# Side-chain swaps in a minibinder against 3-hydroxyisobutyrate dehydrogenase

The target is 3-hydroxyisobutyrate dehydrogenase from Amniota.

Target sequence: MFIVLKSVCSRAMASKTPVGFIGLGNMGNPMAKNLVKHGYPVIAYDVFPEACKEFQDLGAQVTDSPADVAERADRIITMLPSSPNAKEVYTGANGILKKVKKGSLLIDSSTIDPAVSKELAKAVEKMGAVFMDAPYFISFKK

Starting binder sequence: EPLSKKEEFMYRFFRNKSPEEVEELFKKYPLSAFQDALIIALDSQRPIQTEEVREKIENAKSPEELFDIVAEAIEEAQ

Here is the predicted structure of the unmutated complex.
Amino acid sequence: MFIVLKSVCSRAMASKTPVGFIGLGNMGNPMAKNLVKHGYPVIAYDVFPEACKEFQDLGAQVTDSPADVAERADRIITMLPSSPNAKEVYTGANGILKKVKKGSLLIDSSTIDPAVSKELAKAVEKMGAVFMDAPYFISFKK
Amino acid sequence: EPLSKKEEFMYRFFRNKSPEEVEELFKKYPLSAFQDALIIALDSQRPIQTEEVREKIENAKSPEELFDIVAEAIEEAQ
Repeated sequence: MFIVLKSVCSRAMASKTPVGFIGLGNMGNPMAKNLVKHGYPVIAYDVFPEACKEFQDLGAQVTDSPADVAERADRIITMLPSSPNAKEVYTGANGILKKVKKGSLLIDSSTIDPAVSKELAKAVEKMGAVFMDAPYFISFKK
Repeated sequence: EPLSKKEEFMYRFFRNKSPEEVEELFKKYPLSAFQDALIIALDSQRPIQTEEVREKIENAKSPEELFDIVAEAIEEAQ
């Protein structure tokens, strides 16, 4: 009985594993909501606490820092408004790179300076993680 | 010459990379990284996707095939 219960829980959870989401502004908010609607456990952070409240009400876990997101999720989406903000989120004192794990997947959907994006890619790869530049221009007309 | 559906999608997905740089990423990263990234990107940009598309993504044998699948799925959704 105990083993059967674990197996059922594993299968129900194995279809969706946690996804970190950093940046809940105008573009990041609907993206993170879509992940919640698809059944992903979402681990969220935004520099503005009021942006997180809506997601806490939807059952998402809210953290105090980008590093805390990286500790709790092996797949993280960043949707950030500027190159300086992205540098701080990744490499800052409480940034992703402080707690990112080997084999983690970082997907940056921000529109930032290509040189900064390349710099972040190198820093992430140095930690043994994967970095993909995936801009929000994937068009879904609905 | 017009870009293929895959090429157009890959330019949008890897906008800061030349075709040669993308080929190197396909060799550097495991297939599972691209599968995860594309499934999450689709799910984050759409409220629902069909099980058929997800099954095709999960059964793809190469990054090239994977990007063909996703490009076709995006076009059909329009």

All structures and changes in binding described here are computed predictions, not measurements.

## 1. R15E+F34Y+S44I

The binder's loop residue R15 hydrogen-bonds to the target's S110 backbone and touches its P135. In binder helix 3, F34 meets target M132, and S44 meets target M31, N34 and L35.

The variant is expected to bind more weakly than the start. E15 loses the hydrogen bond, Y34 keeps its partner, and I44 adds target F137 as the pose shifts. The lost bond may contribute, but no swap is isolated.

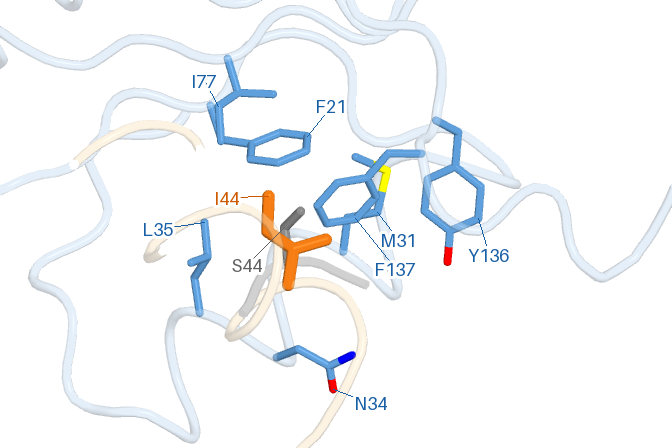
S44I, with the old side chain in gray, the new in orange, and target residues including M31, L35 and F137 in blue. In every panel, a dashed line is a polar contact in that particular model; some don't hold up in repeat predictions, and the text doesn't count them.

## 2. M10R

M10, in binder helix 1, has no stable contact with the target. Predicted binding is essentially unchanged, and the start remains the current lead. Arginine finds no lasting partner either, which probably explains the indifference.

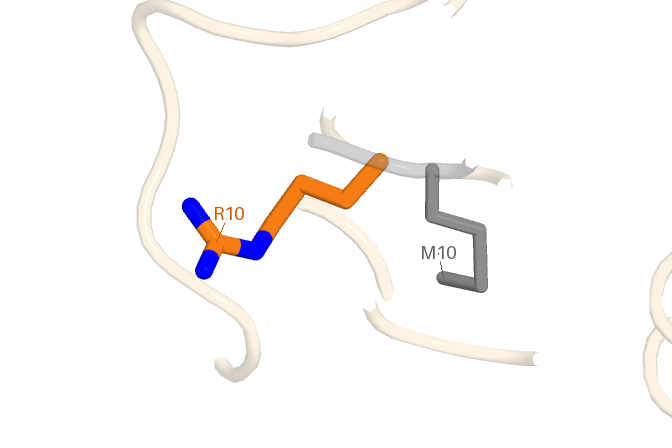
M10R, with the old binder overlaid on the new pose and no target residue near enough to draw.

## 3. F34L+A37S+P47A

Binder F34 and A37, in helix 3, both touch target M132, and A37 also meets target I107. The backbone of loop residue P47 hydrogen-bonds to target H38.

A weaker binder is expected. In a shifted pose, L34 only grazes its partner, S37 keeps its contacts, and A47 moves to target F140. A smaller residue at 34 and a polar one at 37 may suit this hydrophobic patch poorly.

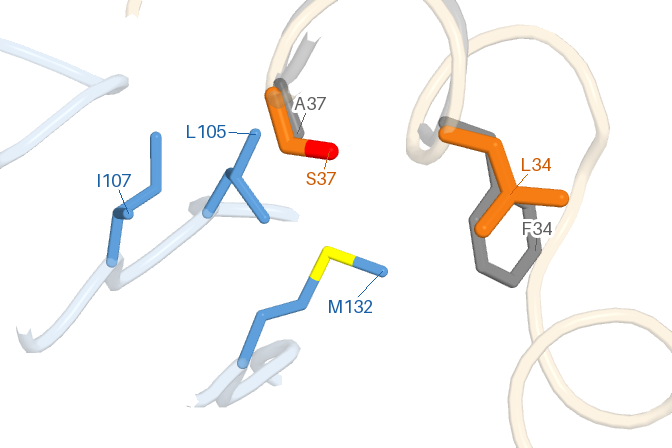
F34L+A37S beside target L105, I107 and M132.

## 4. R46G

R46, in the loop after binder helix 3, rests against target F140 and hydrogen-bonds through its backbone to target H38.

This variant is expected to be a stronger binder and becomes the current lead. G46 has no persistent partner, and binder P47 also loses its bond to target H38, so the contacts do not explain the gain. Glycine may let the loop adopt a less strained shape.

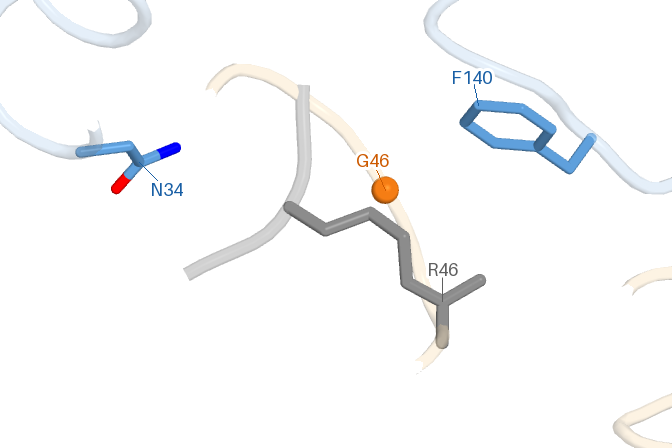
R46G near target N34 and F140.

## 5. R15P+E23L+A41V

In the current lead, loop residue R15 touches target P135, E23 in helix 2 has no stable partner, and A41 in helix 3 meets target F137.

Binding is expected to strengthen, and all three swaps are carried forward. The pose shifts, placing P15 against target D133 and V41 against target I107, A134 and F137, while L23 stays unengaged. Binder F13 gains a backbone-to-backbone hydrogen bond with target D133. Proline may stiffen the loop while valine fills hydrophobic space, though their effects cannot be separated.

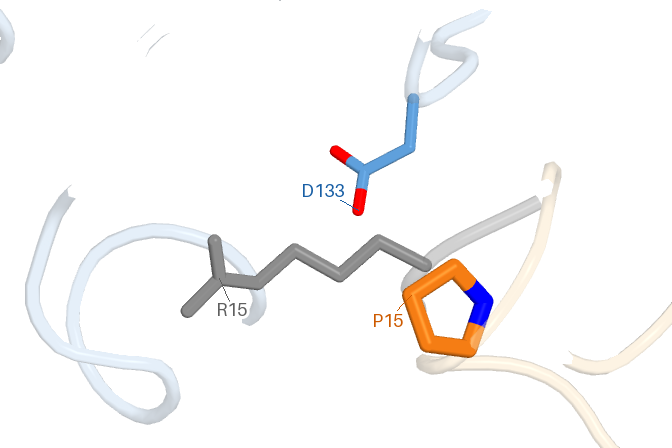
R15P beside target D133, with the old binder overlaid on the new pose.

## 6. F13L

F13, in binder helix 1, lies against target M132, P135 and F137 and pairs with the backbone of target D133.

The swap is expected to give a much weaker binder. L13 keeps the backbone bond but loses target P135, as does binder R12. The broad aromatic ring probably covers this nonpolar surface in a way leucine cannot.

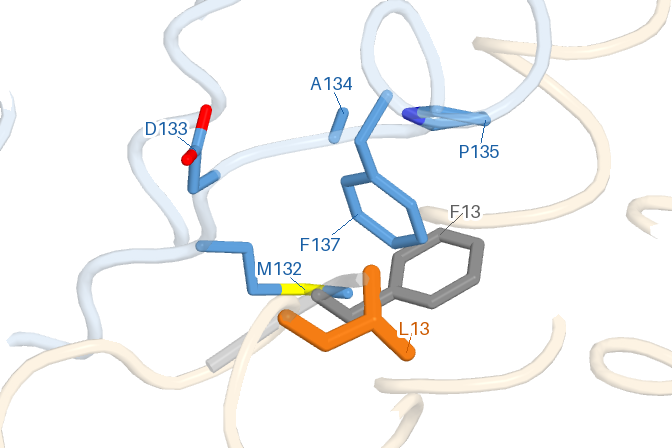
F13L among target M132, D133, A134, P135 and F137.

## 7. F14Y

The binder's loop residue F14 sits against target V130 and M132. With tyrosine here, far weaker binding is expected.

Y14 only brushes target D133, the pose shifts, and binder F13 loses its backbone bond. Burying a hydroxyl against nonpolar side chains is costly, which may be what displaces the ring.

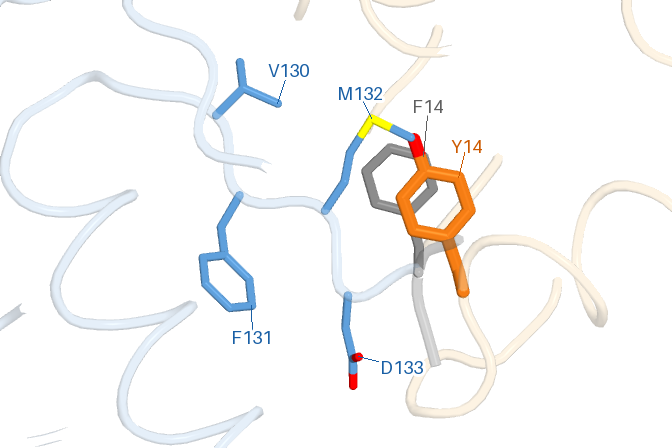
F14Y beside target V130, F131, M132 and D133.

## 8. F34L+A73G+I74T

Binder F34 now lightly touches target V130. In binder helix 5, A73 grazes target F137, and I74 rests against it.

The result is expected to be a much weaker binder than the current lead. The pose shifts, leaving L34 in faint contact with target M132, and G73 and T74 with target F140. Glycine may destabilize the helix, and threonine offers less hydrophobic surface than isoleucine.

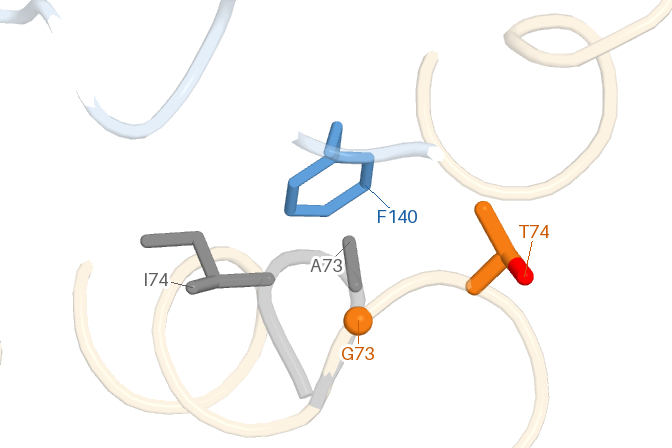
A73G+I74T near target F140, with the old binder overlaid on the new pose.

## 9. P47L

P47, in the loop after binder helix 3, has no lasting target contact in the current lead. Leucine is expected to make a stronger binder and is retained.

L47 reaches target F137 and I138, while binder A37 and L38 gain target L105 and M132, respectively. The added hydrophobic contact plausibly outweighs losses elsewhere, including those at target P135.

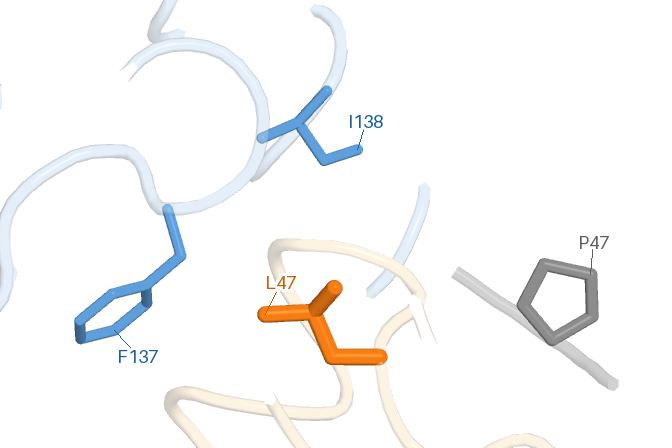
P47L beside target F137 and I138, with the old binder overlaid on the new pose.

## 10. P15R+V41A+S44A

Binder loop residue P15 touches target D133. In helix 3, V41 meets target I107 and A134, and S44 meets target M31, N34 and L35.

Weaker binding is expected. R15 and A41 make only marginal contacts, whereas A44 preserves those of serine. The two reversions therefore seem the likelier cause, in keeping with variant 5.

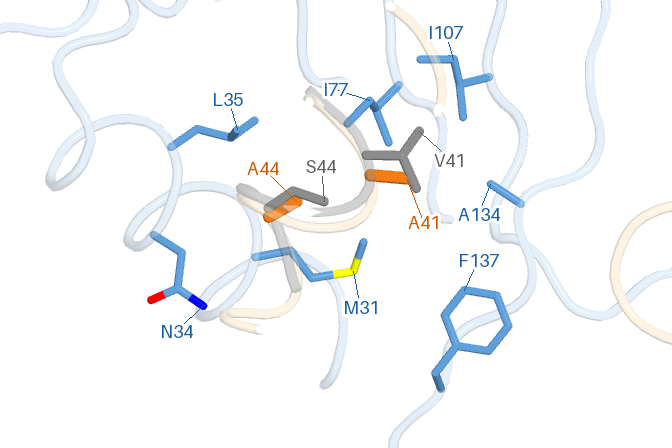
V41A+S44A among target residues including M31, L35, I107 and A134.

## 11. V41P

Binder V41 faces target I107 and A134 from within helix 3. The proline variant is expected to bind much more weakly.

P41 touches target I107 and F137, but binder Q45 loses its hydrogen bond to the target's P135 backbone, and binder L38 leaves target M132. Proline lacks the amide hydrogen used in helical bonding and probably distorts this helix.

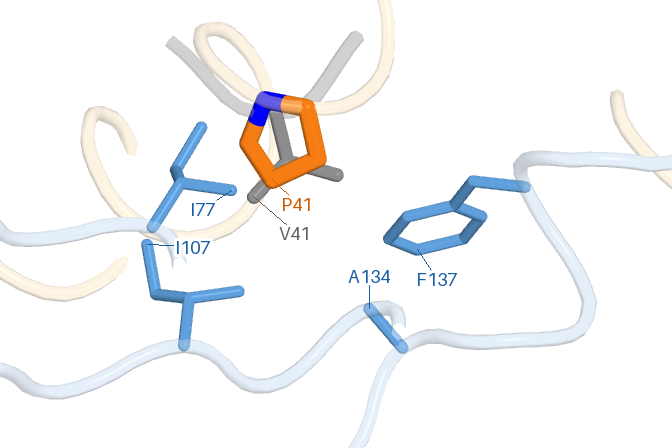
V41P near target I77, I107, A134 and F137.

## 12. D36P+A37I+S44P

Along binder helix 3, D36 forms a salt bridge with target R75, A37 touches target L105, and S44 meets target M31, N34 and L35.

This combination is expected to be a far weaker binder. The pose shifts: P36 trades the salt bridge for target V19 and Y40, I37 adds target I107, and P44 moves to target Y136. Two prolines likely disrupt the helix, obscuring any effect of isoleucine.

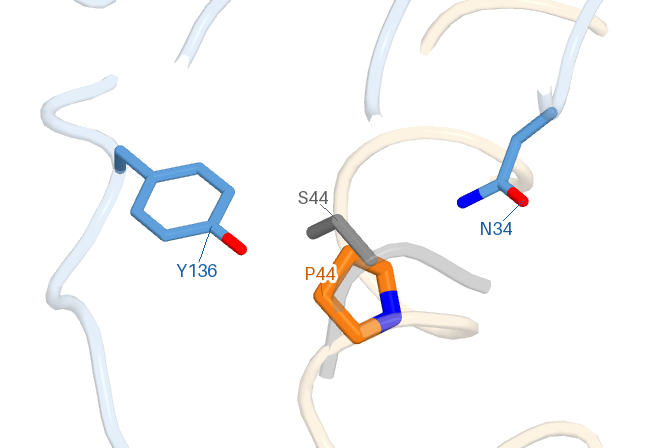
S44P with target N34 and Y136, the old binder overlaid on the new pose.

## 13. K6R+F9Y+Q49K

K6 and F9 in binder helix 1, and Q49 in a loop, all lack stable target contacts in the current lead.

Together the swaps are expected to yield a stronger binder, which becomes the current lead. Y9 settles against target F137, while R6 and K49 remain unengaged. The aromatic contact is a plausible contributor, but no variant tests it alone.

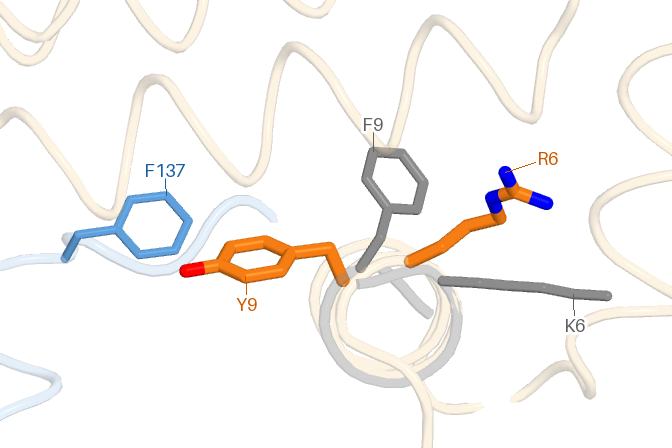
K6R+F9Y, shown with target F137.

## 14. P15A+I39L+I40Y

Binder P15 contacts target D133 from its loop. In helix 3, I39 grazes target Y40, and I40 nestles among target V19, Y40, R75 and I77.

Binding is expected to be much weaker. The binder's new Y40 loses target V19, while L39 remains peripheral. A15 gains a backbone bond to target D133 as binder F13 loses its own. Tyrosine may fit the isoleucine site poorly, or the loop may loosen without proline.

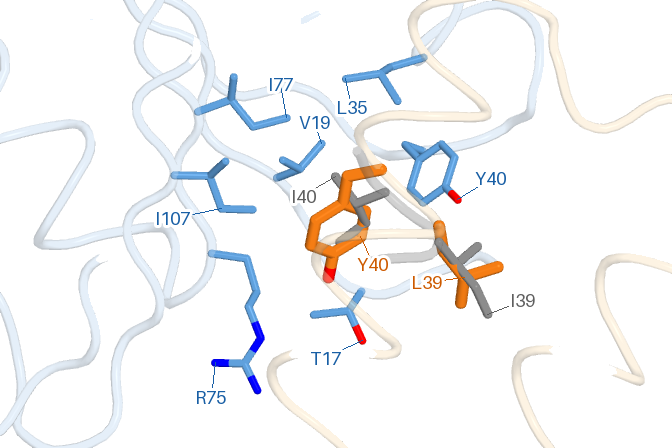
I39L+I40Y among target residues including V19, Y40, R75 and I77.

## 15. I39M

I39, in binder helix 3, makes only glancing contact with target Y40. The variant is expected to bind about as well as the current lead and is not adopted. M39 touches the same residue just as lightly, suggesting a tolerant position at the rim.

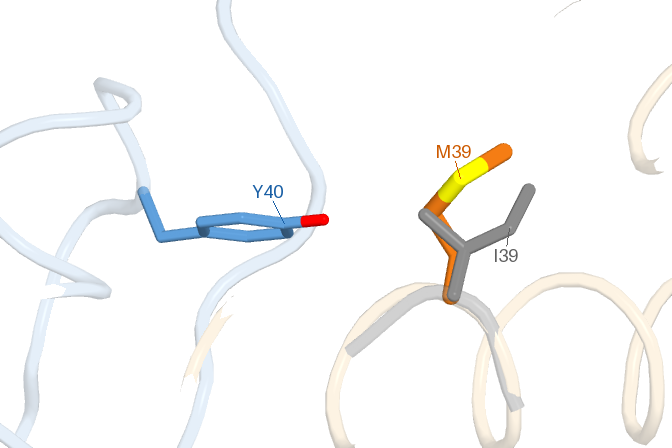
I39M beside target Y40.

## 16. F14L+P15Y+Y29F

The binder's loop residues F14, P15 and Y29 contact target M132, D133 and V130, respectively.

A much weaker binder is expected. L14 only skims target F131 and M132, although Y15 adds target P114 and S117, and F29 adds target G128. These additions may fail to compensate for losing the ring at 14 and the rigidity at 15.

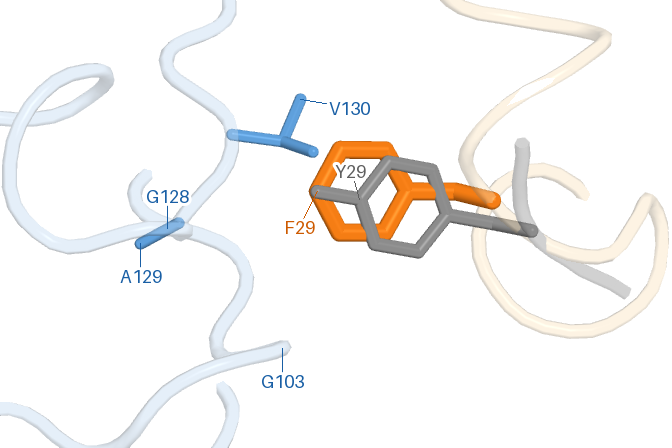
Y29F near target G103, G128, A129 and V130.

## What the predictions favor

The best design is variant 13, which carries K6R+F9Y+R15P+E23L+A41V+R46G+P47L+Q49K. It is expected to be a much stronger binder than the start, and its interface is predicted with confidence.

Final binder sequence: EPLSKREEYMYRFFPNKSPEEVLELFKKYPLSAFQDALIIVLDSQGLIKTEEVREKIENAKSPEELFDIVAEAIEEAQ

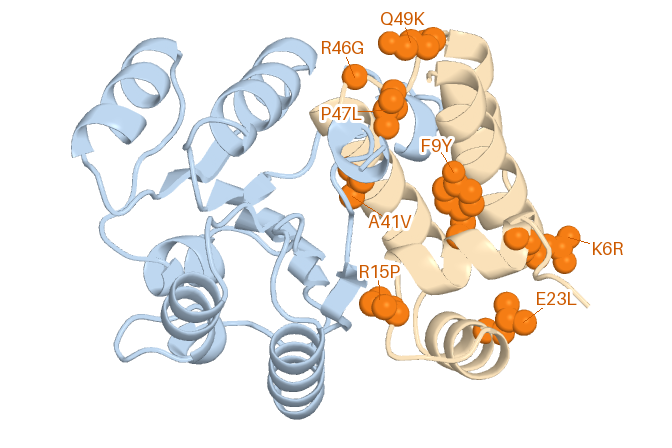
The final complex, with the target in pale blue, the binder in pale orange, and side chains that differ from the start as orange spheres.

The predictions favor closely fitted hydrophobic coverage of the target from V130 to F137. The clearest preferences are for phenylalanine at binder positions 13 and 14, glycine at 46 and leucine at 47, each tested by a single swap. Tyrosine at 9, proline at 15 and valine at 41 are also favored, though they arrive in combinations.

Binder helix 3 carries much of the remaining interface, with I40 and V41 against the target's strands, D43 hydrogen-bonding to target H38 and Y40, the small S44 beside target M31 and L35, and Q45 bonding to the target backbone. Combined swaps tentatively support keeping binder F34, I40 and I74. The predictions disfavor leucine at 13, an added hydroxyl at 14 and proline within helix 3.